# Substitutions in a minibinder against Moraxella NIF3

The target is NGG1p interacting factor NIF3 from Moraxella.

Target sequence: MYFQTYKIVAYIPEDALEKVKNAMFDAGAGHFGKYSHCSWQTLGRGQFKPLEGANPTVGTIGEVCEVSEWKVEMIVPENKLYDVVRAYKEAHPYEVPAYEVFQTVDVEDDW

Starting minibinder sequence: MKMTLRELRREIKRLVKQLREKLRAEAAKYPTWEARIRHYSIGVEPAPELGPDWFVVQIARYDEDGELVETSESMKAEEVEAFLREMLQ

The two are predicted to dock like this:
């Protein structure tokens, strides 16, 4: 693998799922060997409690809110990581969308 | 003594790890991600279609306009090692 590989974990509402995934793929996520558009996703329930000073689009200050959303995971090479995160944020319907990025350990590819 | 290809590949992997650590530490001195990505990242992979001792080396960074700039060069294993050692200086 050319560059250090990362895993991005994204949280996407159903009605934006394919739009956001495609933006991330187009920016360089999801390439593994001879395969493109590689991802994993699971439907789940996220939750949060907005605190004083928050401007929640969904939920009420001081109360736990639950929402249905997709957890989407993709691998991303280091050279594309910034573009992928930027594409995620730009395509996402939320002003401040949640995500995490993890560095992976290279176990195979002992060339 | 002359390194075998297997030993040379192992040394190249070690040097790539060291270089990535150095680059990450240098980039961490900047307060924003946009400033940090101005420092380059490196990709190294065997190019067996050129021969068993050939590699492709890529350098990538973002310029002041936020555009990804990449270069790529094919090198033999000994040249890759020398290149990496030069970059670690």
């Amino acid at each position: 693998m050319y560059f250090q590989t990362y895993k991005i974990v994204a949280y996407i509402p159903e009605d934006a799922l394919e739009k956001v995934k495609n933006a991330m793929f187009d920016a360089g996520a999801g390439h593994f060997g001879k395969y493109s558009h590689c991802s994993w996703q699971t439907l789940g329930r996220g939750q949060f409690k907005p605190l004083e000073g928050a401007n929640p689009t969904v939920g009420t200050i001081g109360e736990v809110c639950e929402v249905s959303e997709w957890k989407v995971e993709m691998i991303v090479p280091e050279n594309k990581l910034y573009d992928v995160v930027r594409a995620y944020k730009e395509a996402h319907p939320y002003e401040v969308p949640a995500y995490e990025v993890f560095q992976t350990v290279d176990v195979e590819d002992d060339w | 003594m002359k390194m075998t290809l297997r030993e040379l590949r192992r040394e190249i992997k070690r040097l790539v790890k060291q270089l990535r650590e150095k680059l990450r530490a240098e980039a961490a001195k900047y307060p924003t991600w946009e400033a940090r990505i101005r420092h380059y990242s490196i990709g190294v992979e065997p190019a067996p279609e050129l021969g068993p001792d050939w590699f492709v080396v890529q350098i990538a960074r973002y310029d002041e306009d936020g555009e990804l700039v990449e270069t790529s060069e094919s090198m033999k294993a000994e040249e890759v090692e020398a290149f990496l050692r030069e970059m670690l200086q």

All structures and binding outcomes described here are predicted by computation, and none has been measured.

## 1. R20D/F55A/Y62F

The first candidate carries R20D/F55A/Y62F, and computed binding falls sharply from that of the starting design, which remains the parent. In the parent, binder Arg20 (helix 1) hydrogen-bonds to the backbone of target Tyr2 and rests on Phe3. On binder strand 2, Phe55 meets target Trp111, while Tyr62 lies against target Tyr82 and hydrogen-bonds to the Asn79 and Asp83 backbones. The substitutions reverse a charge, remove a ring and delete a hydroxyl. The candidate cannot be placed reliably on the target, and their effects cannot be separated.

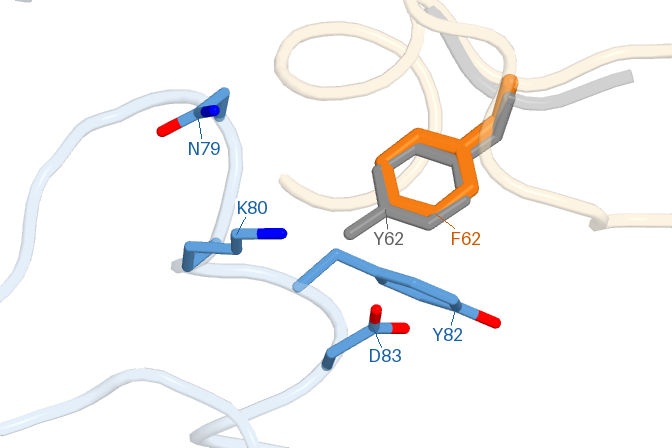
Y62F, with the old side chain in gray, the new one in orange, and target Asn79, Lys80, Tyr82 and Asp83 in blue. Dashes in these pictures mark polar contacts in a single prediction; the text follows the consensus of the predictions, so the two can differ.

## 2. I12L

I12L leaves computed binding about level. At this helix 1 position, leucine packs against target Trp111 as isoleucine does, suggesting that either aliphatic shape suits the indole ring. Binder Lys13 loses its hydrogen bond to the Trp111 backbone at no evident cost. The parent is kept.

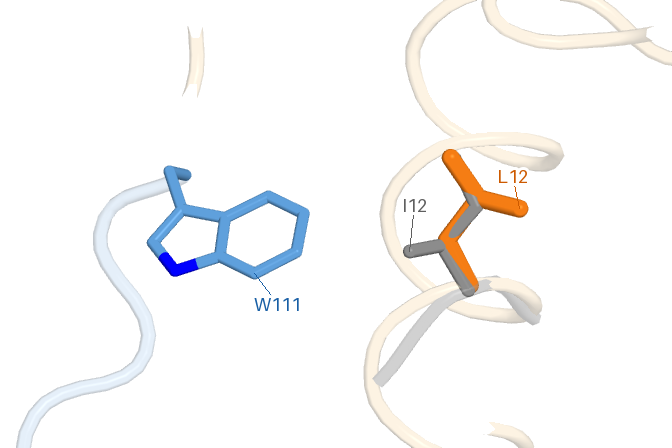
I12L beside target Trp111.

## 3. I42K

With I42K, computed binding goes down steeply, and the substitution is discarded. Binder Ile42, on strand 1, only grazes target Tyr2 and Phe3, so lost contacts explain little. The candidate has no dependable bound arrangement. Lysine may be costly because it brings a charge next to an aromatic patch, or because it unsettles the binder's own packing.

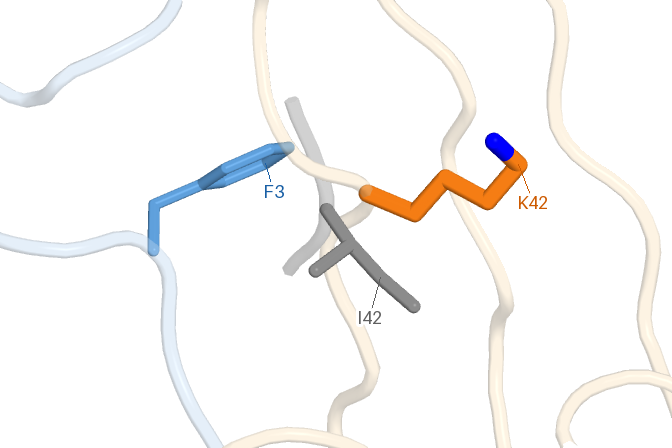
I42K with target Phe3.

## 4. I37L

Computed binding is essentially unchanged by I37L. On binder helix 2, isoleucine contacts target Tyr82, and leucine also reaches Leu81. Binder Arg38 gains contact with Tyr82, but binder Trp33 leaves Leu81 and Tyr82, and binder Tyr62 loses its hydrogen bond to the target Asn79 backbone. Gains and losses plausibly cancel in this parent, which is retained.

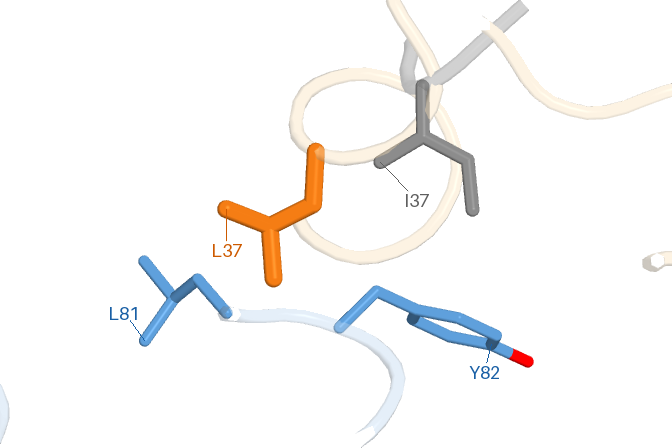
I37L with target Leu81 and Tyr82.

## 5. K17R

K17R makes no appreciable difference to computed binding. Binder Lys17, on helix 1, has no persistent partner, whereas arginine lies against target Met1 and forms a salt bridge with Asp109. Such ion pairs often add little when exposed, since water already solvates both charges well. The parent stays as it is.

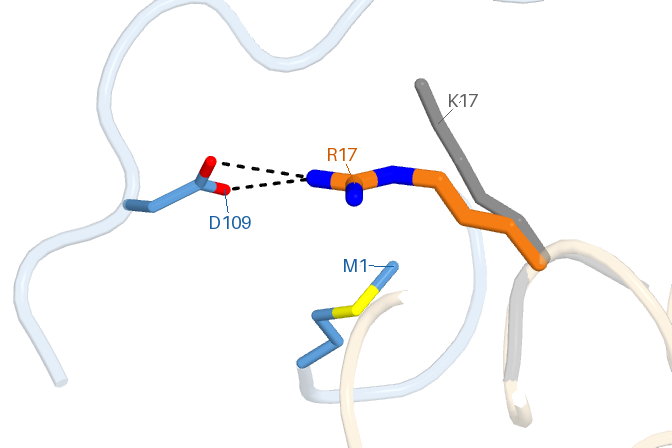
K17R with target Met1 and Asp109.

## 6. S41V/I42V/L68I

Combining S41V/I42V/L68I sends computed binding far down, and the candidate is dropped. On the parent's strand 1, Ser41 sits against target Phe3 and Glu78, and Ile42 brushes target Tyr2 and Phe3. Binder Leu68, on strand 3, contacts target Lys80. No trustworthy complex emerges for the candidate. Valine may be too bulky or nonpolar beside Glu78, but no substitution is tested alone.

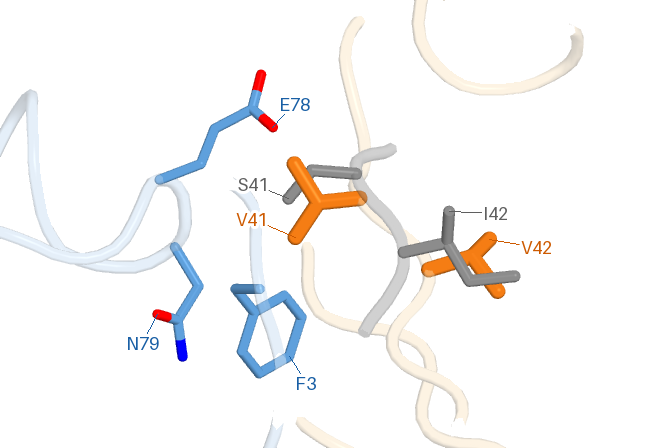
S41V and I42V with target Phe3, Glu78 and Asn79.

## 7. K17R/Y40T/E81I

With K17R/Y40T/E81I, computed binding goes up, and this candidate becomes the parent. Binder Arg17 gains contact with target Met1, while positions 40 (a loop) and 81 (helix 3) make no lasting target contact before or after. Binder Ile37 now reaches target Leu81 and binder Arg38 meets target Tyr82, although binder Trp33 leaves Tyr82 and binder Glu70 loses its salt bridge to target Lys80. Since K17R alone is neutral, the gain probably needs at least one of the other substitutions, perhaps through a shift in how helix 2 sits.

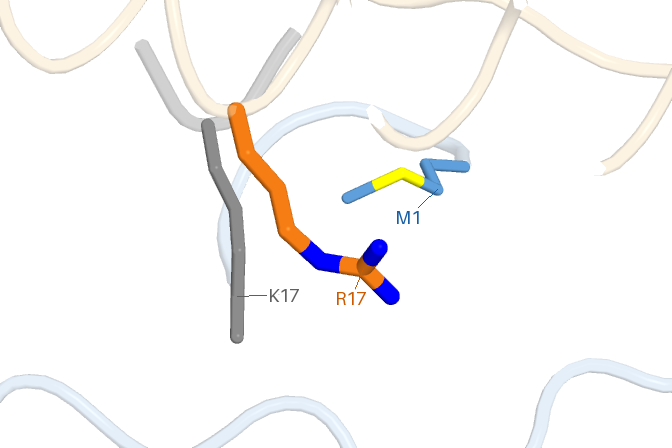
K17R beside target Met1.

## 8. S74P

S74P lowers computed binding markedly and is not kept. Neither serine nor proline at this strand 3 position engages the target, yet the interface shifts. Binder Tyr62 separates from target Asp83, and the binder Gly66 backbone loses its hydrogen bond to target Arg86. Binder Val44 and Glu45 gain contacts with target Trp111 and Tyr2, respectively, but Glu45 also nears the like charge of target Asp110. Proline lacks a backbone NH and may distort the sheet that positions these residues.

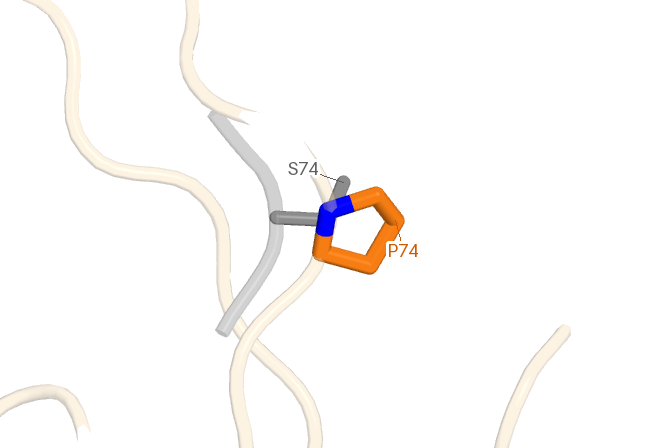
S74P, with the old binder laid onto the new pose and no target residue close enough to draw.

## 9. R20A

Computed binding drops steeply with R20A, so the parent stands. From helix 1, binder Arg20 lies along target Met1, Phe3 and Gln4 and hydrogen-bonds to the Tyr2 backbone. Alanine merely skims target Glu78. Binder His39 and Ser41 find new contacts with target Glu78 and Asn79, but binder Trp33 leaves target Val85 and binder Tyr62 loses its bonds to the target backbone. Arginine's reach and hydrogen-bond donors appear important for holding the target's N-terminal segment.

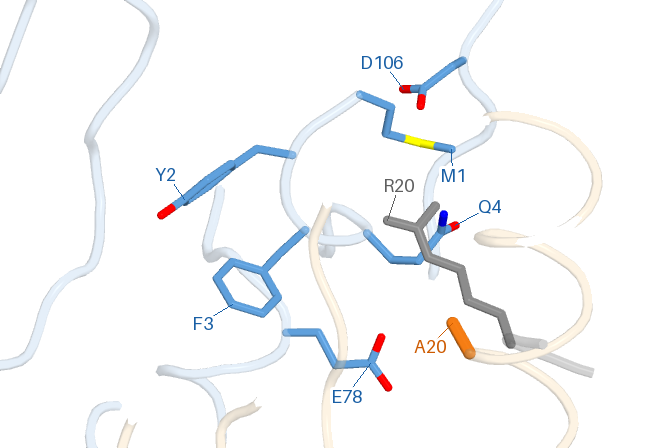
R20A with target Met1, Tyr2, Phe3, Gln4, Glu78 and Asp106.

## 10. R38Y/G43Y/L68E

The R38Y/G43Y/L68E candidate shows a large fall in computed binding and is set aside. In the parent, loop residue Arg38 contacts target Tyr82, Gly43 on strand 1 lightly touches target Met1, Tyr2 and Phe3, and Leu68 contacts target Lys80. Glutamate could in principle pair with that lysine, but the candidate's placement is too uncertain to tell. Crowding by a tyrosine in place of glycine is one possible cause of the fall.

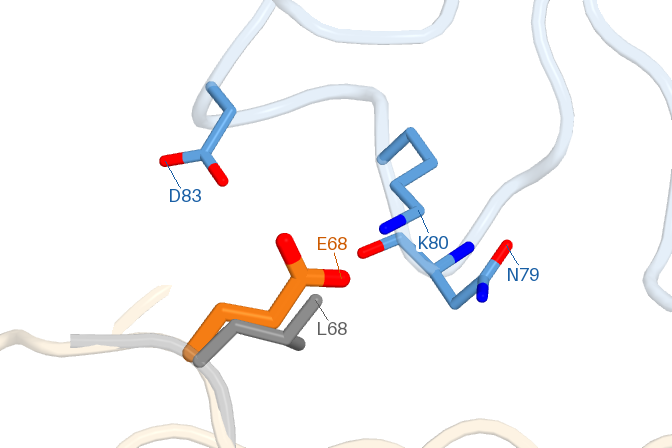
L68E, with the variant laid onto the parent's pose, and target Asn79, Lys80 and Asp83.

## 11. R38L

R38L brings computed binding down. Binder Arg38 leans on target Tyr82, and leucine finds no stable contact in its place. A new hydrogen bond from binder Trp33 to target Tyr99 and a restored salt bridge from binder Glu70 to target Lys80 do not make up the difference. The long, flat-tipped arginine probably reaches the ring more readily, and it is retained.

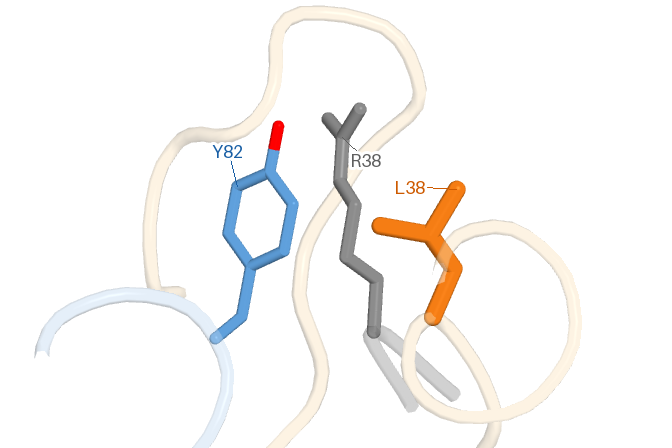
R38L beside target Tyr82.

## 12. G43I

On introducing G43I, computed binding goes down heavily. Binder Gly43 lies just within reach of target Met1, Tyr2 and Phe3, and the isoleucine candidate yields no credible docking. Together with the tyrosine in candidate 10, this suggests that strand 1 has no room for a bulky side chain here. Glycine stays.

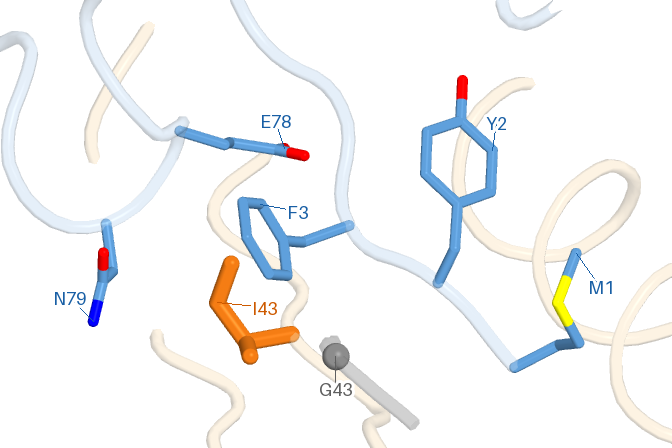
G43I with target Met1, Tyr2, Phe3, Glu78 and Asn79.

## 13. Y30N

Y30N raises computed binding and is carried forward. This binder loop position has no sustained target contact with either residue, so the effect seems indirect. Binder Trp33 gains packing against target Tyr82 and Lys89, and binder His39 against target Glu78. Meanwhile, binder Tyr62 gives up its hydrogen bonds to the target Asn79 and Asp83 backbones, as does binder Gly66 with target Arg86. Asparagine, common in turns, may let the adjoining helix 2 settle more favorably.

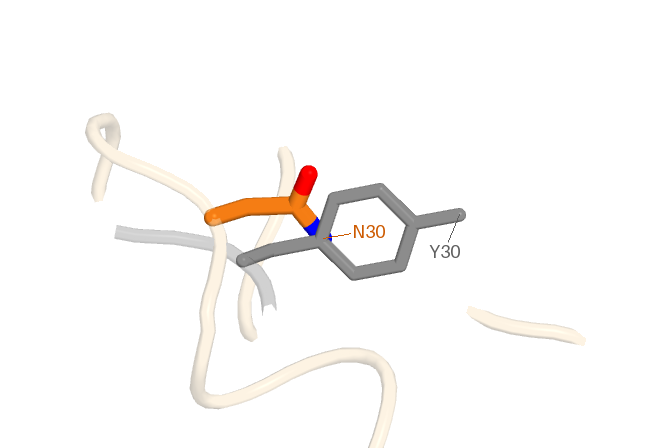
Y30N, with no target residue near enough to draw.

## 14. R17I/W33Q/E34L

Computed binding holds roughly steady with R17I/W33Q/E34L, and the parent is unchanged. Binder Ile17 contacts target Met1, which Arg17 does not consistently do in this parent. On binder helix 2, Trp33 covers target Tyr82, Val85 and Lys89, whereas glutamine only grazes target Tyr99. Binder Leu34 keeps the glutamate's contact with Tyr82 and adds Val85. The new nonpolar contacts may offset the missing indole, though the individual contributions are unresolved.

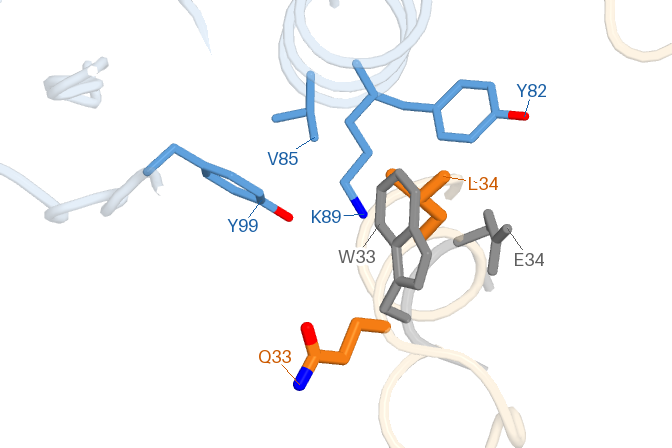
W33Q and E34L with target Tyr82, Val85, Lys89 and Tyr99.

## 15. R24E

R24E causes a large drop in computed binding and is rejected. Binder Arg24, on helix 1, hydrogen-bonds to target Tyr6 and forms a salt bridge with Glu78. Glutamate instead hydrogen-bonds to target Gln4 and places its negative charge close to Glu78. Turning attraction into repulsion is the likely cause.

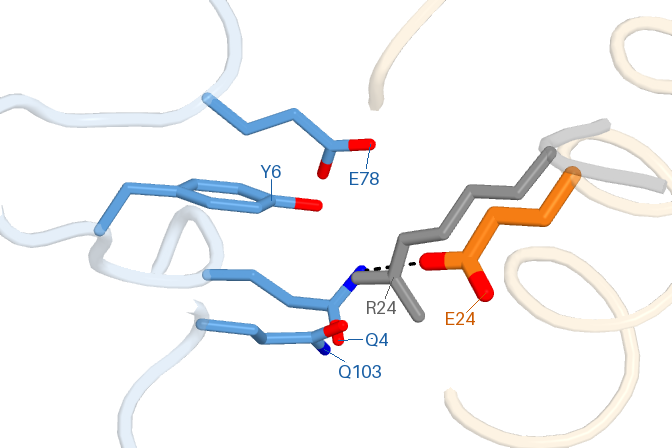
R24E with target Gln4, Tyr6, Glu78 and Gln103.

## 16. I37L

When I37L is made in the current parent, computed binding goes up, and the candidate becomes the new parent. Both side chains contact target Leu81, Tyr82 and Val85. The gains appear elsewhere, with binder Trp33 reaching target Arg86 and binder Ala60 meeting target Asn79. Leucine's different branching may seat helix 2 more snugly. The same substitution is neutral in candidate 4, where Trp33 loses contacts, so its value seems to depend on the intervening substitutions.

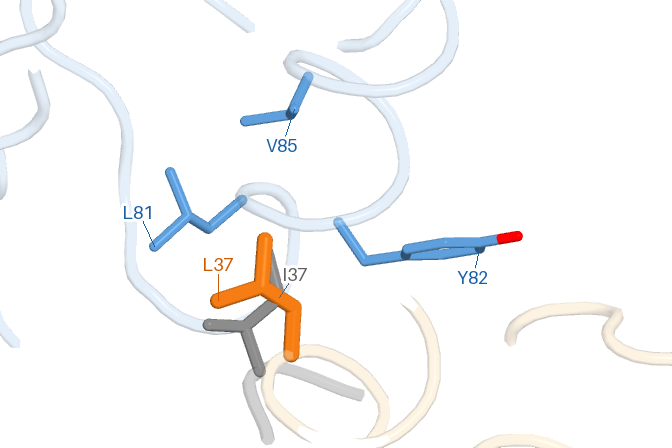
I37L with target Leu81, Tyr82 and Val85.

## 17. E34L

With E34L alone, computed binding falls a long way, and glutamate is kept. Binder Leu34 again adds target Val85 to the existing Tyr82 contact. However, binder Trp33 loses target Tyr82, Val85 and Arg86 and moves onto Tyr99. Leucine may compete with tryptophan for the same surface, which would fit its being tolerated in candidate 14, where Trp33 is absent.

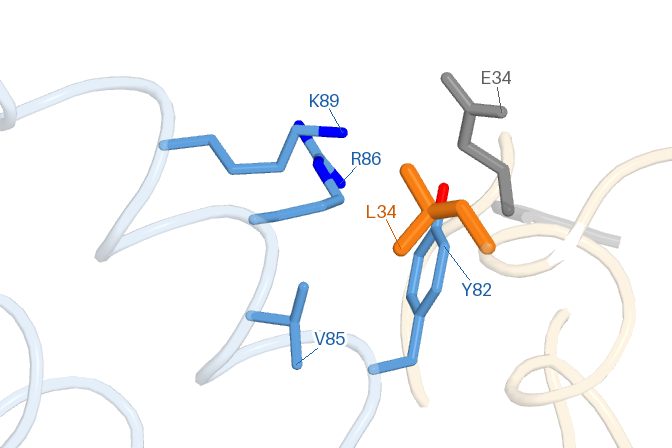
E34L with target Tyr82, Val85, Arg86 and Lys89.

## 18. L37A

L37A takes computed binding down sharply. Binder Leu37 spans target Leu81, Tyr82 and Val85, whereas alanine reaches only Tyr82. Binder Arg38 gains a hydrogen bond to Tyr82 and binder Ser41 a contact with target Glu78, but these apparently cannot replace the lost hydrophobic burial. Leucine is retained.

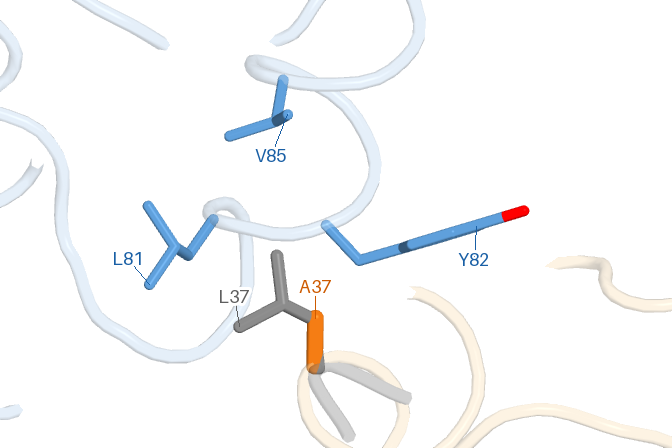
L37A with target Leu81, Tyr82 and Val85.

## 19. K13H/I42W/V44A

Computed binding goes down with K13H/I42W/V44A, which is not adopted. Binder Lys13 contacts target Met1 and Trp111 and hydrogen-bonds to the Trp111 backbone. Histidine keeps Met1 but trades Trp111 for packing and a hydrogen bond with target Asp109. Binder Trp42, like isoleucine, hardly meets target Phe3. Binder Ala44 preserves valine's backbone pairing with Met1 but loses its backbone hydrogen bond to Trp111. A looser hold on Trp111 is a plausible explanation, though no single substitution can be blamed.

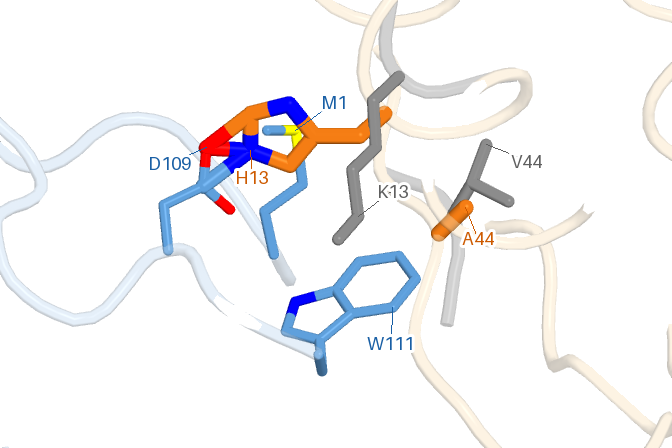
K13H and V44A with target Met1, Asp109 and Trp111.

## Final design and the target's preferences

The best design is candidate 16, which carries K17R/Y30N/I37L/Y40T/E81I. Its computed binding is far above that of the starting design, and its interface is predicted with confidence.

Final sequence: MKMTLRELRREIKRLVRQLREKLRAEAAKNPTWEARLRHTSIGVEPAPELGPDWFVVQIARYDEDGELVETSESMKAEEVIAFLREMLQ

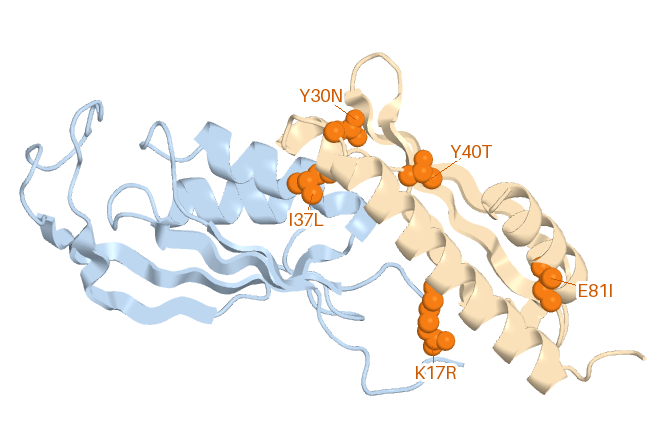
The whole final complex, with the target in pale blue, the binder in pale orange, and side chains that differ from the start as orange spheres.

On the target helix bearing Leu81, Tyr82 and Val85, the predictions favor well-fitted hydrophobic cover. Binder position 37 needs a sizeable aliphatic side chain, preferably leucine in the final context, alongside the broad ring of Trp33. Binder Arg38 is favored over leucine, as is Glu34 while Trp33 is present. Nearby, binder Tyr62 hydrogen-bonds to target Asp83, and binder Leu68 and Glu70 engage target Lys80, although none of these positions is tested alone.

Around the target's N-terminal segment, the predictions favor long, basic side chains on binder helix 1: Arg20 for the backbone of target Tyr2, and Arg24 for target Tyr6 and Glu78. Binder strand 1 approaches closely, with glycine at position 43 and the Val44 backbone paired to target Met1. Binder Arg9, Ile12, Lys13, Pro46 and Phe55 surround target Trp111, and leucine serves about equally well at position 12.

The predictions disfavor shortening binder Arg20 or Leu37 to alanine, a negative charge at 24, lysine at 42, bulk at 43 and proline at 74. An added contact does not by itself raise computed binding, whereas a substitution outside the interface, such as Y30N, can do so, probably by improving how the contacting residues sit.